Substitutions in an antibody Fv designed against ribosomal protein uS10

The starting design was an antibody Fv modelled against a helix and a neighbouring loop of small ribosomal subunit protein uS10 from Annandia. All structures and effects described here were computed predictions, not measurements.

Target sequence: MNNLILRIIFKSFNFNLIYNEMIKIIEIVYLNGSNIRGPVCLPTKIEKFTLLTSPHTHKDSRDQYEIRTYKRFIDIIEPNEKIIESLMHIDLIAGVDINISVH

Starting design: VH: QVQLVQSGAEVKKPGSSVKVSCKASGGTFNINGISWVRQAPGQGLEWMGGINLDYGTTNYAQKFQGRVTITADESSAYMELSSLRSEDTAVYYCATTIEIDGLRLIRYWGQGTLVTVSS VL: DIQMTQSPSTLSASVGDRVTITCRASQNIDEFLAWYQQKPGKAPNLLIYKADGLKTGVPSRFSGSGSGTEFTLTISSLQPDDLATYYCQQYYEGITFGQGTKVEVK

A model of the two together, with the target as the first chain:
């Protein structure tokens, strides 16, 4: 009995990879007729650091760099067997961390 | 696949309003957005606005701001255009939209509803 | 508003020809461009999303490329079924369509 919800959590340094993976999963769910909630944007982790590019420059020879970790989730409401089976066949993509939790 | 079914063609007089409906054939939309796009005879596509179904927020093209109202419930979306003029004669489409971070990708389109405005 | 300009407006080609349609944005839209096919009397269909992503079920003869302000849709070998008007659409900020390219098969 069961208001089963599958939450799919995507993390990556590359937003384009997350975008592409979310589109694939949304299409699978849409074609098989379950409801989706989201996507929900979770806070992007931004880590900034500064590197000196030259030891002898008078000013502004520093570069600022940042690493962004993007995190999104979608919830699939009461997924049917076809959706679960399709999700099991999704190829793992390098650079995207995908976690599935059951609620 | 869920298909979008729109209300029938309408003939309207200048100055009146029209409300076009859009319904998911499976009973619910299963997606987080709906957009409305029109196409005048022999012309290109023109986005009018859309609604985010998770948050209920609307976005309208500047051209239609003040004349268009988009609403939705769980199974149906509606677009109302007021103060009609003859240049509003067009086919009006609803379409499913995936909204991610404000990026609105239009996916599956309804069959279209012809609205004719003539005096 | 971001304006999208397509070229050519009309294109005639023979079956088997390679067809290229271009789309120019008035400002940088990164890769957030889609291509649609509209056959006469029908609603548009999505072909390409995010510049080069082929939608499921679309024949592999269709491809997209580009980023920034310049984008192309290519049909590697034109088929009779490809008679349609093609639209580009940006979704970087709001939504704006190009004016369309009508493809005729000789």
């Amino acid at each position: 009995m069961n208001n089963l919800i599958l939450r799919i959590i995507f993390k990556s340094f590359n937003f384009n990879l997350i975008y592409n993976e979310m589109i694939k999963i949304i299409e699978i769910v849409y074609l098989n007729g379950s409801n989706i909630r989201g996507p929900v944007c979770l806070p992007t982790k931004i880590e900034k650091f500064t590197l000196l590019t030259s030891p002898h420059t008078h000013k502004d020879s520093r570069d600022q760099y940042e690493i962004r970790t993007y995190k999104r989730f979608i919830d699939i409401i009461e997924p049917n067997e076809k959706i679960i089976e399709s999700l099991m066949h999704i190829d793992l993509i390098a650079g995207v961390d995908i976690n599935i939790s059951v609620h | 696949q869920v298909q979008l079914v729109q209300s029938g063609a309408e003939v309207k007089k200048p100055g009146s309003s029209v409300k076009v409906s859009c319904k998911a054939s499976g009973g619910t939309f299963n997606i987080n957005g709906i957009s409305w796009v029109r196409q005048a005879p022999g012309q290109g596509l023109e986005w009018m606005g859309g609604i985010n179904l998770d948050y209920g927020t609307t976005n309208y093209a500047q051209k239609f701001q003040g004349r268009v109202t988009i609403t939705a419930d769980e199974s149906s979306a509606y677009m109302e255009l007021s103060s009609l003029r003859s240049e509003d004669t067009a086919v009006y489409y609803c379409a499913t939209t995936i909204e991610i971070d404000g990026l609105r990708l239009i996916r599956y389109w309804g069959q279209g509803t012809l609205v004719t405005v003539s005096s | 508003d971001i304006q999208m300009t397509q070229s050519p407006s009309t294109l005639s080609a023979s079956v088997g020809d390679r067809v290229t349609i271009t789309c120019r944005a008035s400002q940088n839209i990164d890769e957030f461009l889609a291509w649609y096919q509209q056959k006469p009397g029908k609603a548009p269909n999505l072909l390409i999303y995010k510049a080069d992503g082929l939608k499921t079920g679309v024949p592999s003869r269709f491809s997209g490329s580009g980023s920034g302000t310049e984008f192309t849709l290519t049909i590697s070998s034109l088929q009779p079924d490809d008679l349609a008007t093609y639209y580009c659409q940006q979704y970087y900020e709001g939504i704006t369509f190009g004016q369309g390219t009508k493809v005729e098969v000789k």

Residues are numbered sequentially along each chain, without an antibody scheme. Heavy-chain CDR-H3 lay along the target helix from Phe15 to Tyr30, while CDR-H1 and CDR-H2 met the target loop around Asn35 and Gly38. The light chain touched target Asn16, Tyr19 and Ile23. Each step was made on the best design so far, called the parent.

Step 1 combined heavy-chain Thr28→Met and Ile100→Asn with light-chain Tyr91→Ala. Thr28 had hydrogen-bonded to target Asn35 and Tyr91 to target Tyr19, while Ile100 rested against target Tyr19, Met22 and Pro39. With these substitutions, affinity was predicted to fall sharply. The variant could not be placed reliably, perhaps because it removed two hydrogen-bonding groups and put an amide on a nonpolar patch.

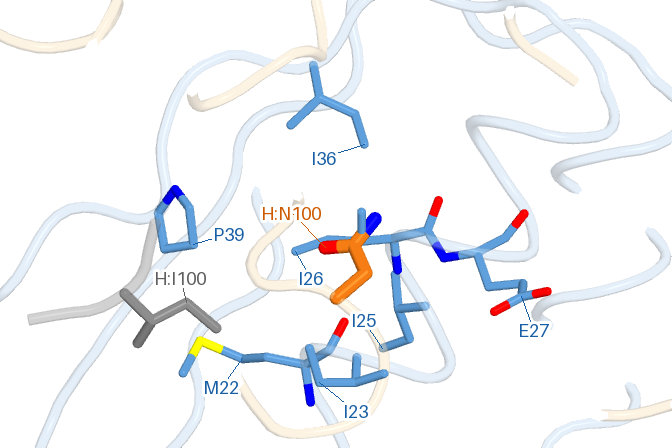
Heavy-chain Ile100→Asn is overlaid on the parent's pose near target Met22 and Pro39, with the old side chain gray, the new one orange and target residues blue. In every panel, a dashed line is a polar contact in that particular model; the description keeps to bonds found in a majority of the models.

Step 2 made heavy-chain Phe29→Arg, Ile100→Glu and Asp101→Tyr. Phe29 had grazed target Tyr30, Ile100 covered the nonpolar patch, and Asp101 touched target Phe15 and formed a salt bridge with target Arg72. Predicted affinity went far down, and no dependable pose emerged. Burying a charge at position 100 and removing the salt bridge were both plausible costs.

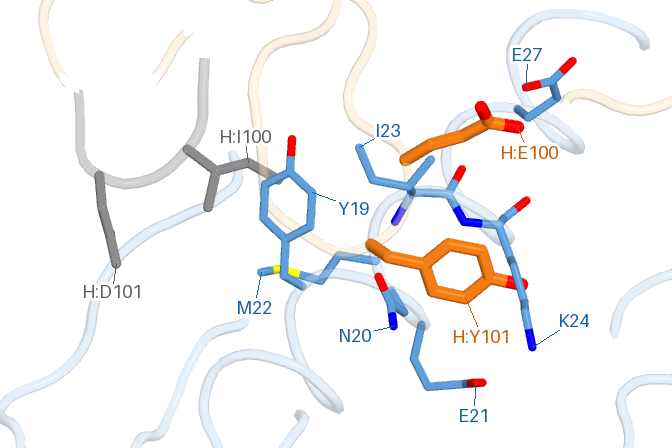
Heavy-chain Asp101→Tyr and Ile100→Glu are overlaid on the parent's pose, with target Tyr19, Met22 and Ile23.

Step 3 introduced heavy-chain Phe29→Thr, Arg107→Lys and Tyr108→Pro. Phe29 had skimmed target Tyr30, Arg107 formed a salt bridge with target Glu27, and Tyr108 hydrogen-bonded to that glutamate and leaned on target Tyr30. The variant was modelled as much looser than the parent. Its placement was uncertain; proline may have distorted the base of CDR-H3, but its effect was not isolated.

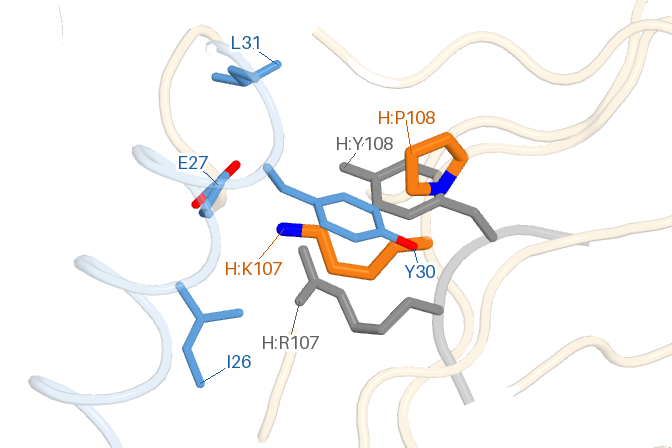
Heavy-chain Arg107→Lys and Tyr108→Pro appear with target Glu27 and Tyr30.

Step 4 changed only the salt-bridge partner of target Glu27, through heavy-chain Arg107→Trp. The variant was predicted to bind more strongly and became the parent. Tryptophan lay against target Glu27, which lost its hydrogen bond to heavy-chain Tyr108 but gained hydrogen bonds with light-chain Thr56. A broad ring beside the glutamate, with a neighbour meeting its polar needs, apparently served better than an opposite charge.

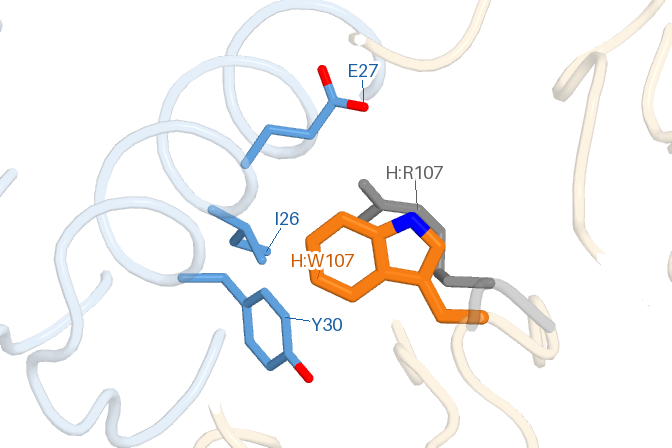
Heavy-chain Arg107→Trp appears with target Ile26, Glu27 and Tyr30.

Step 5 tried heavy-chain Arg104→Trp, at a CDR-H3 position without persistent target contact. Predicted binding was judged about equivalent, and the parent was kept. Tryptophan found no partner either, and shifts elsewhere, around target Tyr19 and Tyr30, brought no net benefit.

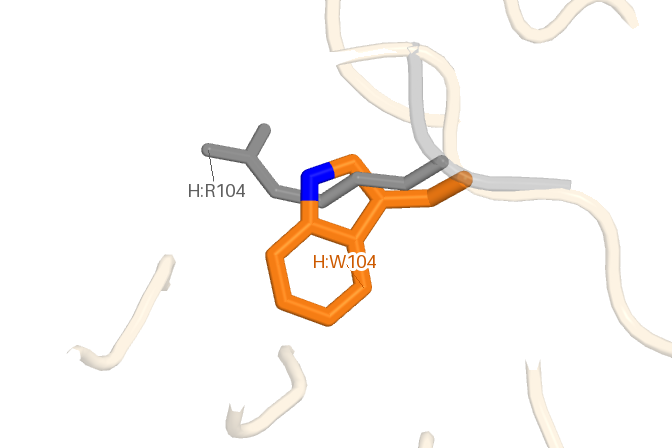
Heavy-chain Arg104→Trp is shown with no target residue close enough to draw.

Step 6 shortened a side chain that brushed target Pro39, through heavy-chain Glu99→Asp. With this substitution, affinity was expected to stay roughly put, and it was not adopted. Aspartate kept the charge and only grazed target Gly38 and Pro39, which probably explained the indifference.

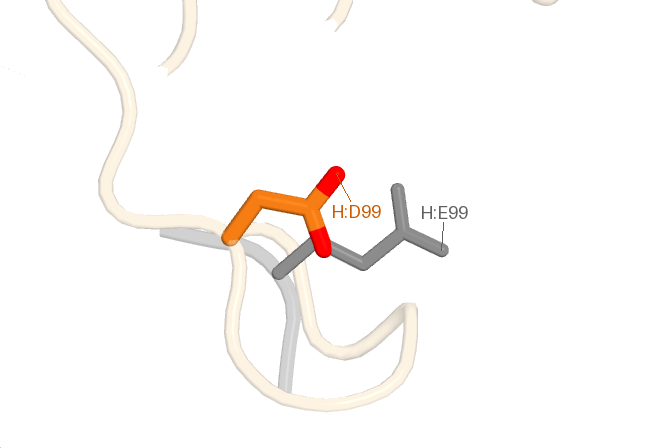
Heavy-chain Glu99→Asp is shown without any nearby target residue.

Step 7 combined heavy-chain Asn32→Val, Ile98→Val and Ile100→Tyr. Asn32 had hydrogen-bonded to the backbone of target Gly38, Ile98 touched target Ile23 and Ile26, and Ile100 sat on the patch around target Met22. Predicted affinity went down. Tyrosine additionally reached target Ile18 and Arg72, but Val32 lost the hydrogen bond and Val98 lost target Ile23. Those losses, or the ring's bulk, may have outweighed the added reach.

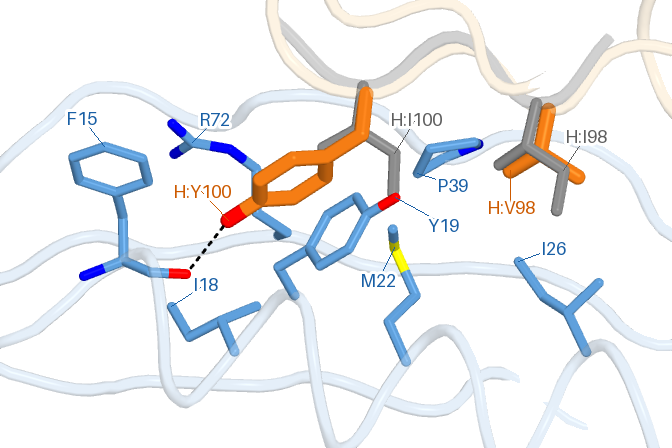
Heavy-chain Ile100→Tyr and Ile98→Val appear with target Tyr19, Met22, Ile26 and Pro39.

Step 8 tested heavy-chain Asp101→Tyr alone, replacing the residue that met target Phe15 and Arg72. The variant was modelled as looser than the parent. Tyrosine touched target Phe15 and Cys41 but could not form the salt bridge, suggesting that this charge pair was worth more than extra packing.

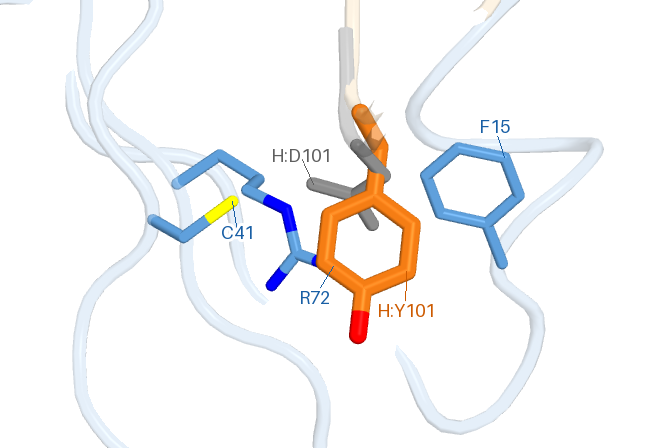
Heavy-chain Asp101→Tyr appears with target Phe15, Cys41 and Arg72.

Step 9 made heavy-chain Gly33→Ala and Thr96→Asn with light-chain Ile29→Val, all at positions lacking steady target contact. The variant was predicted to bind more strongly, and all three were carried forward. The new residues also stayed off the target, but heavy-chain Asn30 gained a backbone-to-backbone hydrogen bond with target Ile36, light-chain Phe32 met target Tyr19, and contacts around target Tyr30 rearranged. The loops may have settled differently, though no single substitution could be credited.

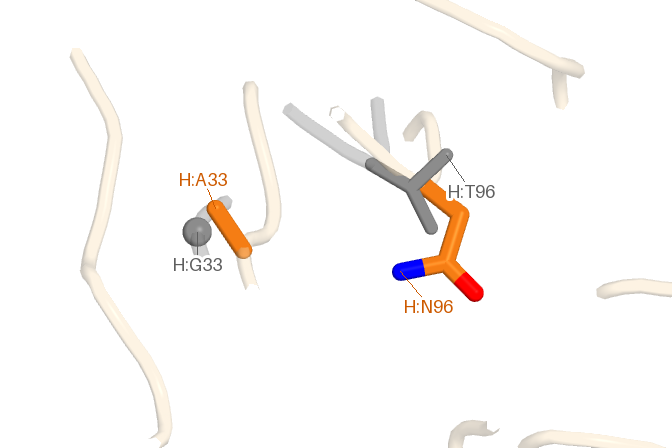
Heavy-chain Thr96→Asn and Gly33→Ala are shown with no target residue in range.

Step 10 introduced heavy-chain Asp54→Gly, Asp101→Leu and Trp107→His. Asp54 had hydrogen-bonded to the backbone of target Gly38, Asp101 paired with target Arg72, and Trp107 covered target Glu27 and Tyr30. Predicted binding was judged far worse. No trustworthy pose remained, plausibly because three separate anchors were disturbed together.

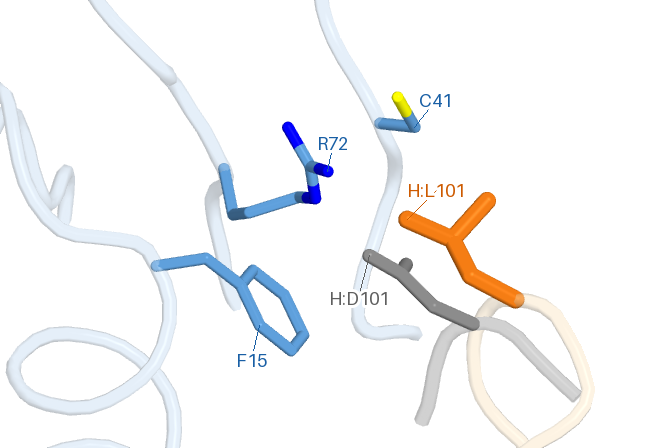
Heavy-chain Asp101→Leu is overlaid on the parent's pose near target Phe15, Cys41 and Arg72.

Step 11 combined heavy-chain Ile31→Gly and Trp107→Arg with light-chain Tyr91→Asp. Ile31 had touched target Tyr30, Trp107 lay on target Glu27 and Tyr30, and Tyr91 hydrogen-bonded to target Tyr19. With these substitutions, affinity was predicted to drop steeply. Arginine restored its salt bridge, but the glycine merely skimmed target Ile36, the aspartate made no lasting contact, and hydrogen bonds to the target loop were lost. The damage was probably shared among the sites.

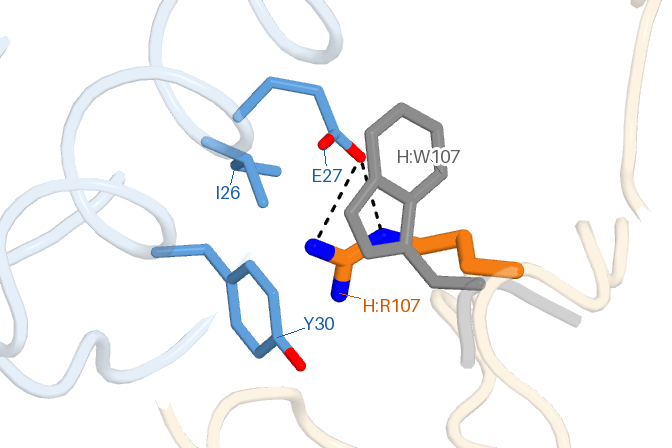
Heavy-chain Trp107→Arg appears with target Ile26, Glu27 and Tyr30.

Step 12 applied heavy-chain Glu99→Asp to the current parent, where glutamate still brushed target Pro39. Predicted affinity stayed about the same, and the parent was retained. Aspartate made the same glancing contact, again suggesting that its shorter length mattered little.

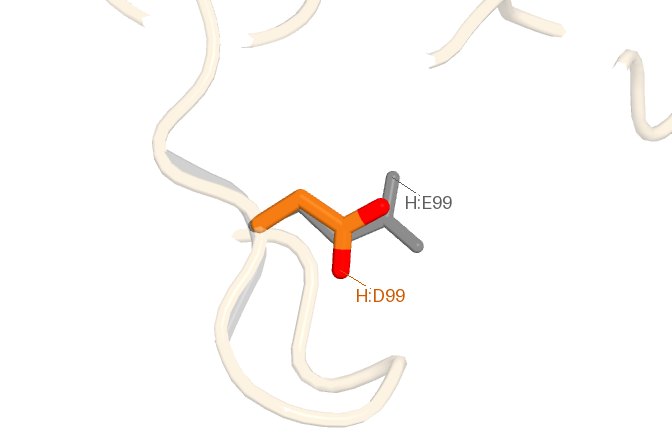
Heavy-chain Glu99→Asp is shown with no target residue near enough to include.

Step 13 made heavy-chain Ala33→Gly, Leu103→Phe and Trp107→Arg. Ala33 had been off the target, Leu103 rested on target Phe15 and Tyr19, and Trp107 on target Glu27 and Tyr30. The variant was modelled as far looser than the parent. Arginine again paired with target Glu27, but phenylalanine lost leucine's contacts, and hydrogen bonds to target Asn35 and Ile36 disappeared. A poorly fitting ring may have compounded the two reversions.

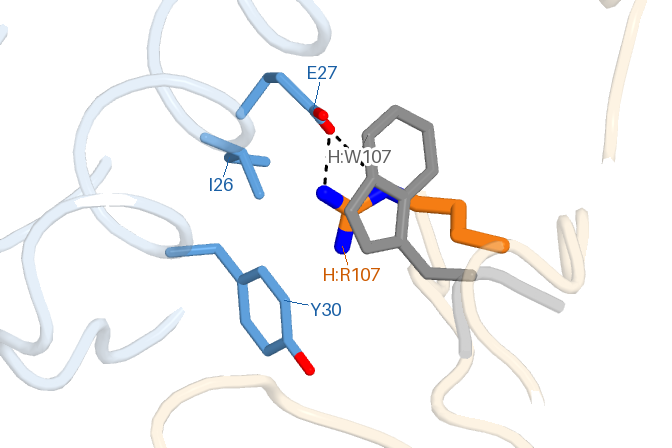
Heavy-chain Trp107→Arg is drawn beside target Ile26, Glu27 and Tyr30.

Step 14 tried heavy-chain Leu105→Tyr, where leucine had lightly touched target Tyr19 and Ile23. The variant was predicted to bind much less strongly. Tyrosine pressed against target Ile23, while heavy-chain Ile98 lost that contact and light-chain Tyr91 lost its hydrogen bond to target Tyr19. The larger side chain probably crowded out useful neighbours.

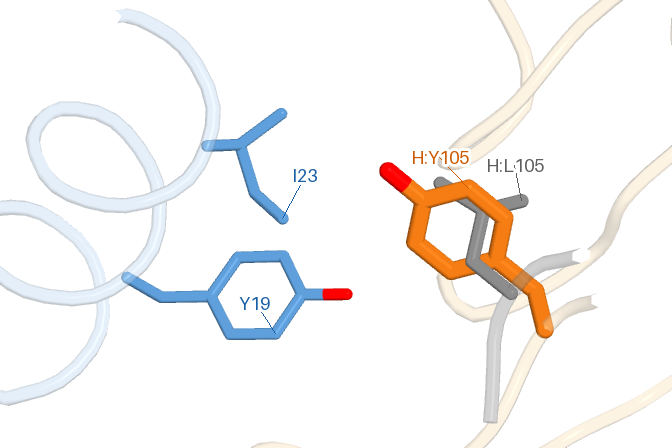
Heavy-chain Leu105→Tyr appears with target Tyr19 and Ile23.

Step 15 combined heavy-chain Asn30→Gln, Ile31→Leu and Ile100→Met. Asn30 had met target Asn35 and Ile36, Ile31 touched target Tyr30, and Ile100 covered target Tyr19, Met22, Ile23 and Pro39. Predicted binding was judged better, and this variant became the parent. Glutamine kept the backbone bond to target Ile36 and added hydrogen bonds to the backbone of target Tyr30 and Ser34. Leucine stayed on target Tyr30, and methionine exchanged target Ile23 for Phe15. Longer reach with similar chemistry may have helped, though the contributions were not separated.

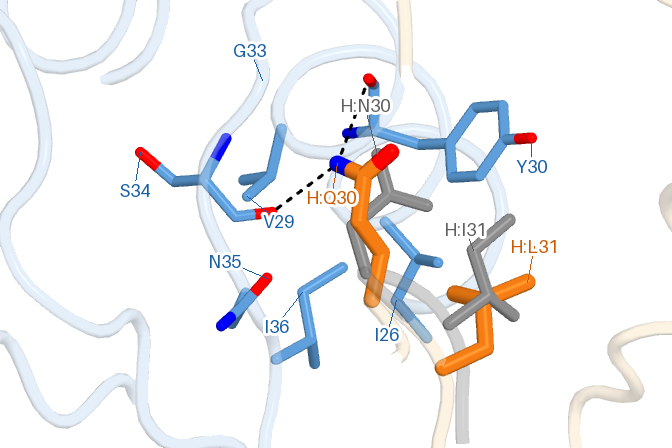
Heavy-chain Asn30→Gln and Ile31→Leu appear with target Tyr30, Ser34 and Ile36.

Step 16 made light-chain Thr56→Trp. Threonine had touched target Glu27 and Leu31, hydrogen-bonding to the glutamate through both backbone and side chain. With this substitution, affinity was expected to hold about level, so the parent stayed. Tryptophan kept the packing and the backbone bond, and its larger surface perhaps offset the missing hydroxyl.

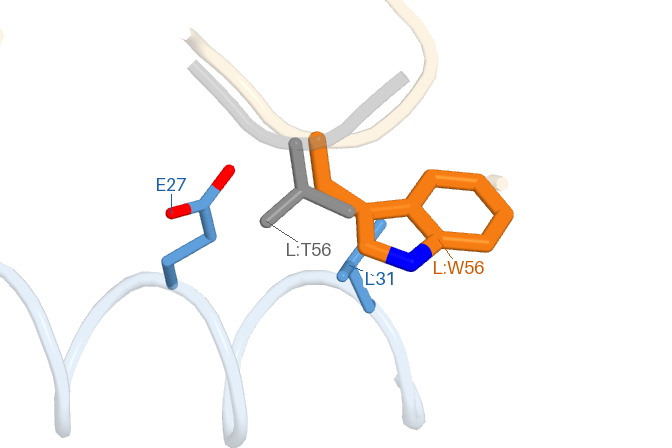
Light-chain Thr56→Trp appears with target Glu27 and Leu31.

Step 17 introduced heavy-chain Met100→Ile, Leu103→Gly and Tyr108→Phe. Met100 and Leu103 had both reached target Phe15 and Tyr19, while Tyr108 only grazed target Tyr30. Predicted affinity went down. Phenylalanine settled on target Tyr30, but isoleucine fell short of target Phe15 and glycine made no stable contact. Uncovering that end of the helix was a likely cost.

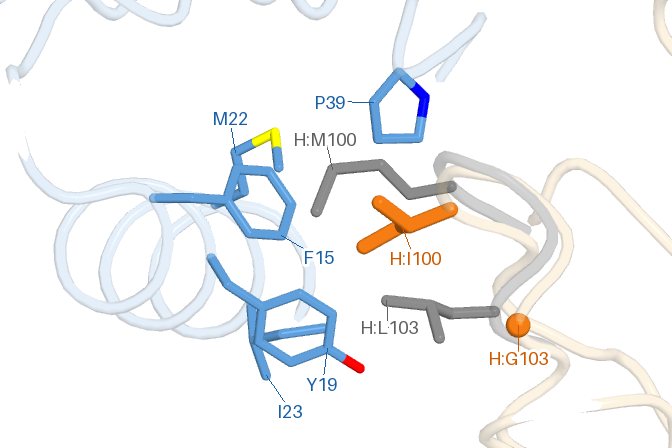
Heavy-chain Met100→Ile and Leu103→Gly appear with target Phe15, Tyr19 and Met22.

The best design came from step 15 and was predicted to bind far better than the start, with a confidently modelled interface. It carried heavy-chain Asn30→Gln, Ile31→Leu, Gly33→Ala, Thr96→Asn, Ile100→Met and Arg107→Trp, plus light-chain Ile29→Val.

Final design: VH: QVQLVQSGAEVKKPGSSVKVSCKASGGTFQLNAISWVRQAPGQGLEWMGGINLDYGTTNYAQKFQGRVTITADESSAYMELSSLRSEDTAVYYCANTIEMDGLRLIWYWGQGTLVTVSS VL: DIQMTQSPSTLSASVGDRVTITCRASQNVDEFLAWYQQKPGKAPNLLIYKADGLKTGVPSRFSGSGSGTEFTLTISSLQPDDLATYYCQQYYEGITFGQGTKVEVK

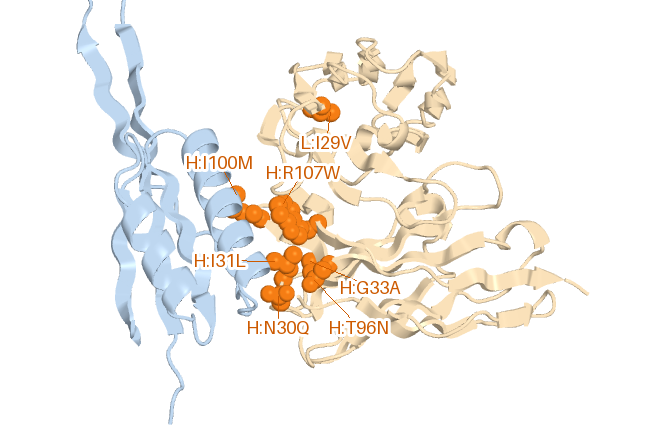
The whole final complex shows the target in pale blue, the binder in pale orange and side chains that differ from the start as orange spheres.

The predictions favored nonpolar cover along the target helix, supplied by heavy-chain Leu31, Ile98, Met100, Leu103 and Trp107, of which only the tryptophan was tested alone. Around that cover they favored an acid at heavy-chain 101 for target Arg72, and hydrogen-bonding residues at heavy-chain 30, 32 and 54 for the target loop's backbone. Light-chain Tyr91 and Thr56 supplied hydrogen bonds to target Tyr19 and Glu27, though position 56 also accepted tryptophan. The predictions argued against tyrosine at heavy-chain 101 or 105. Less certainly, because the substitutions came in groups, they also disfavored asparagine or glutamate at heavy-chain 100, glycine or phenylalanine at 103, proline at 108, and removing several anchors at once.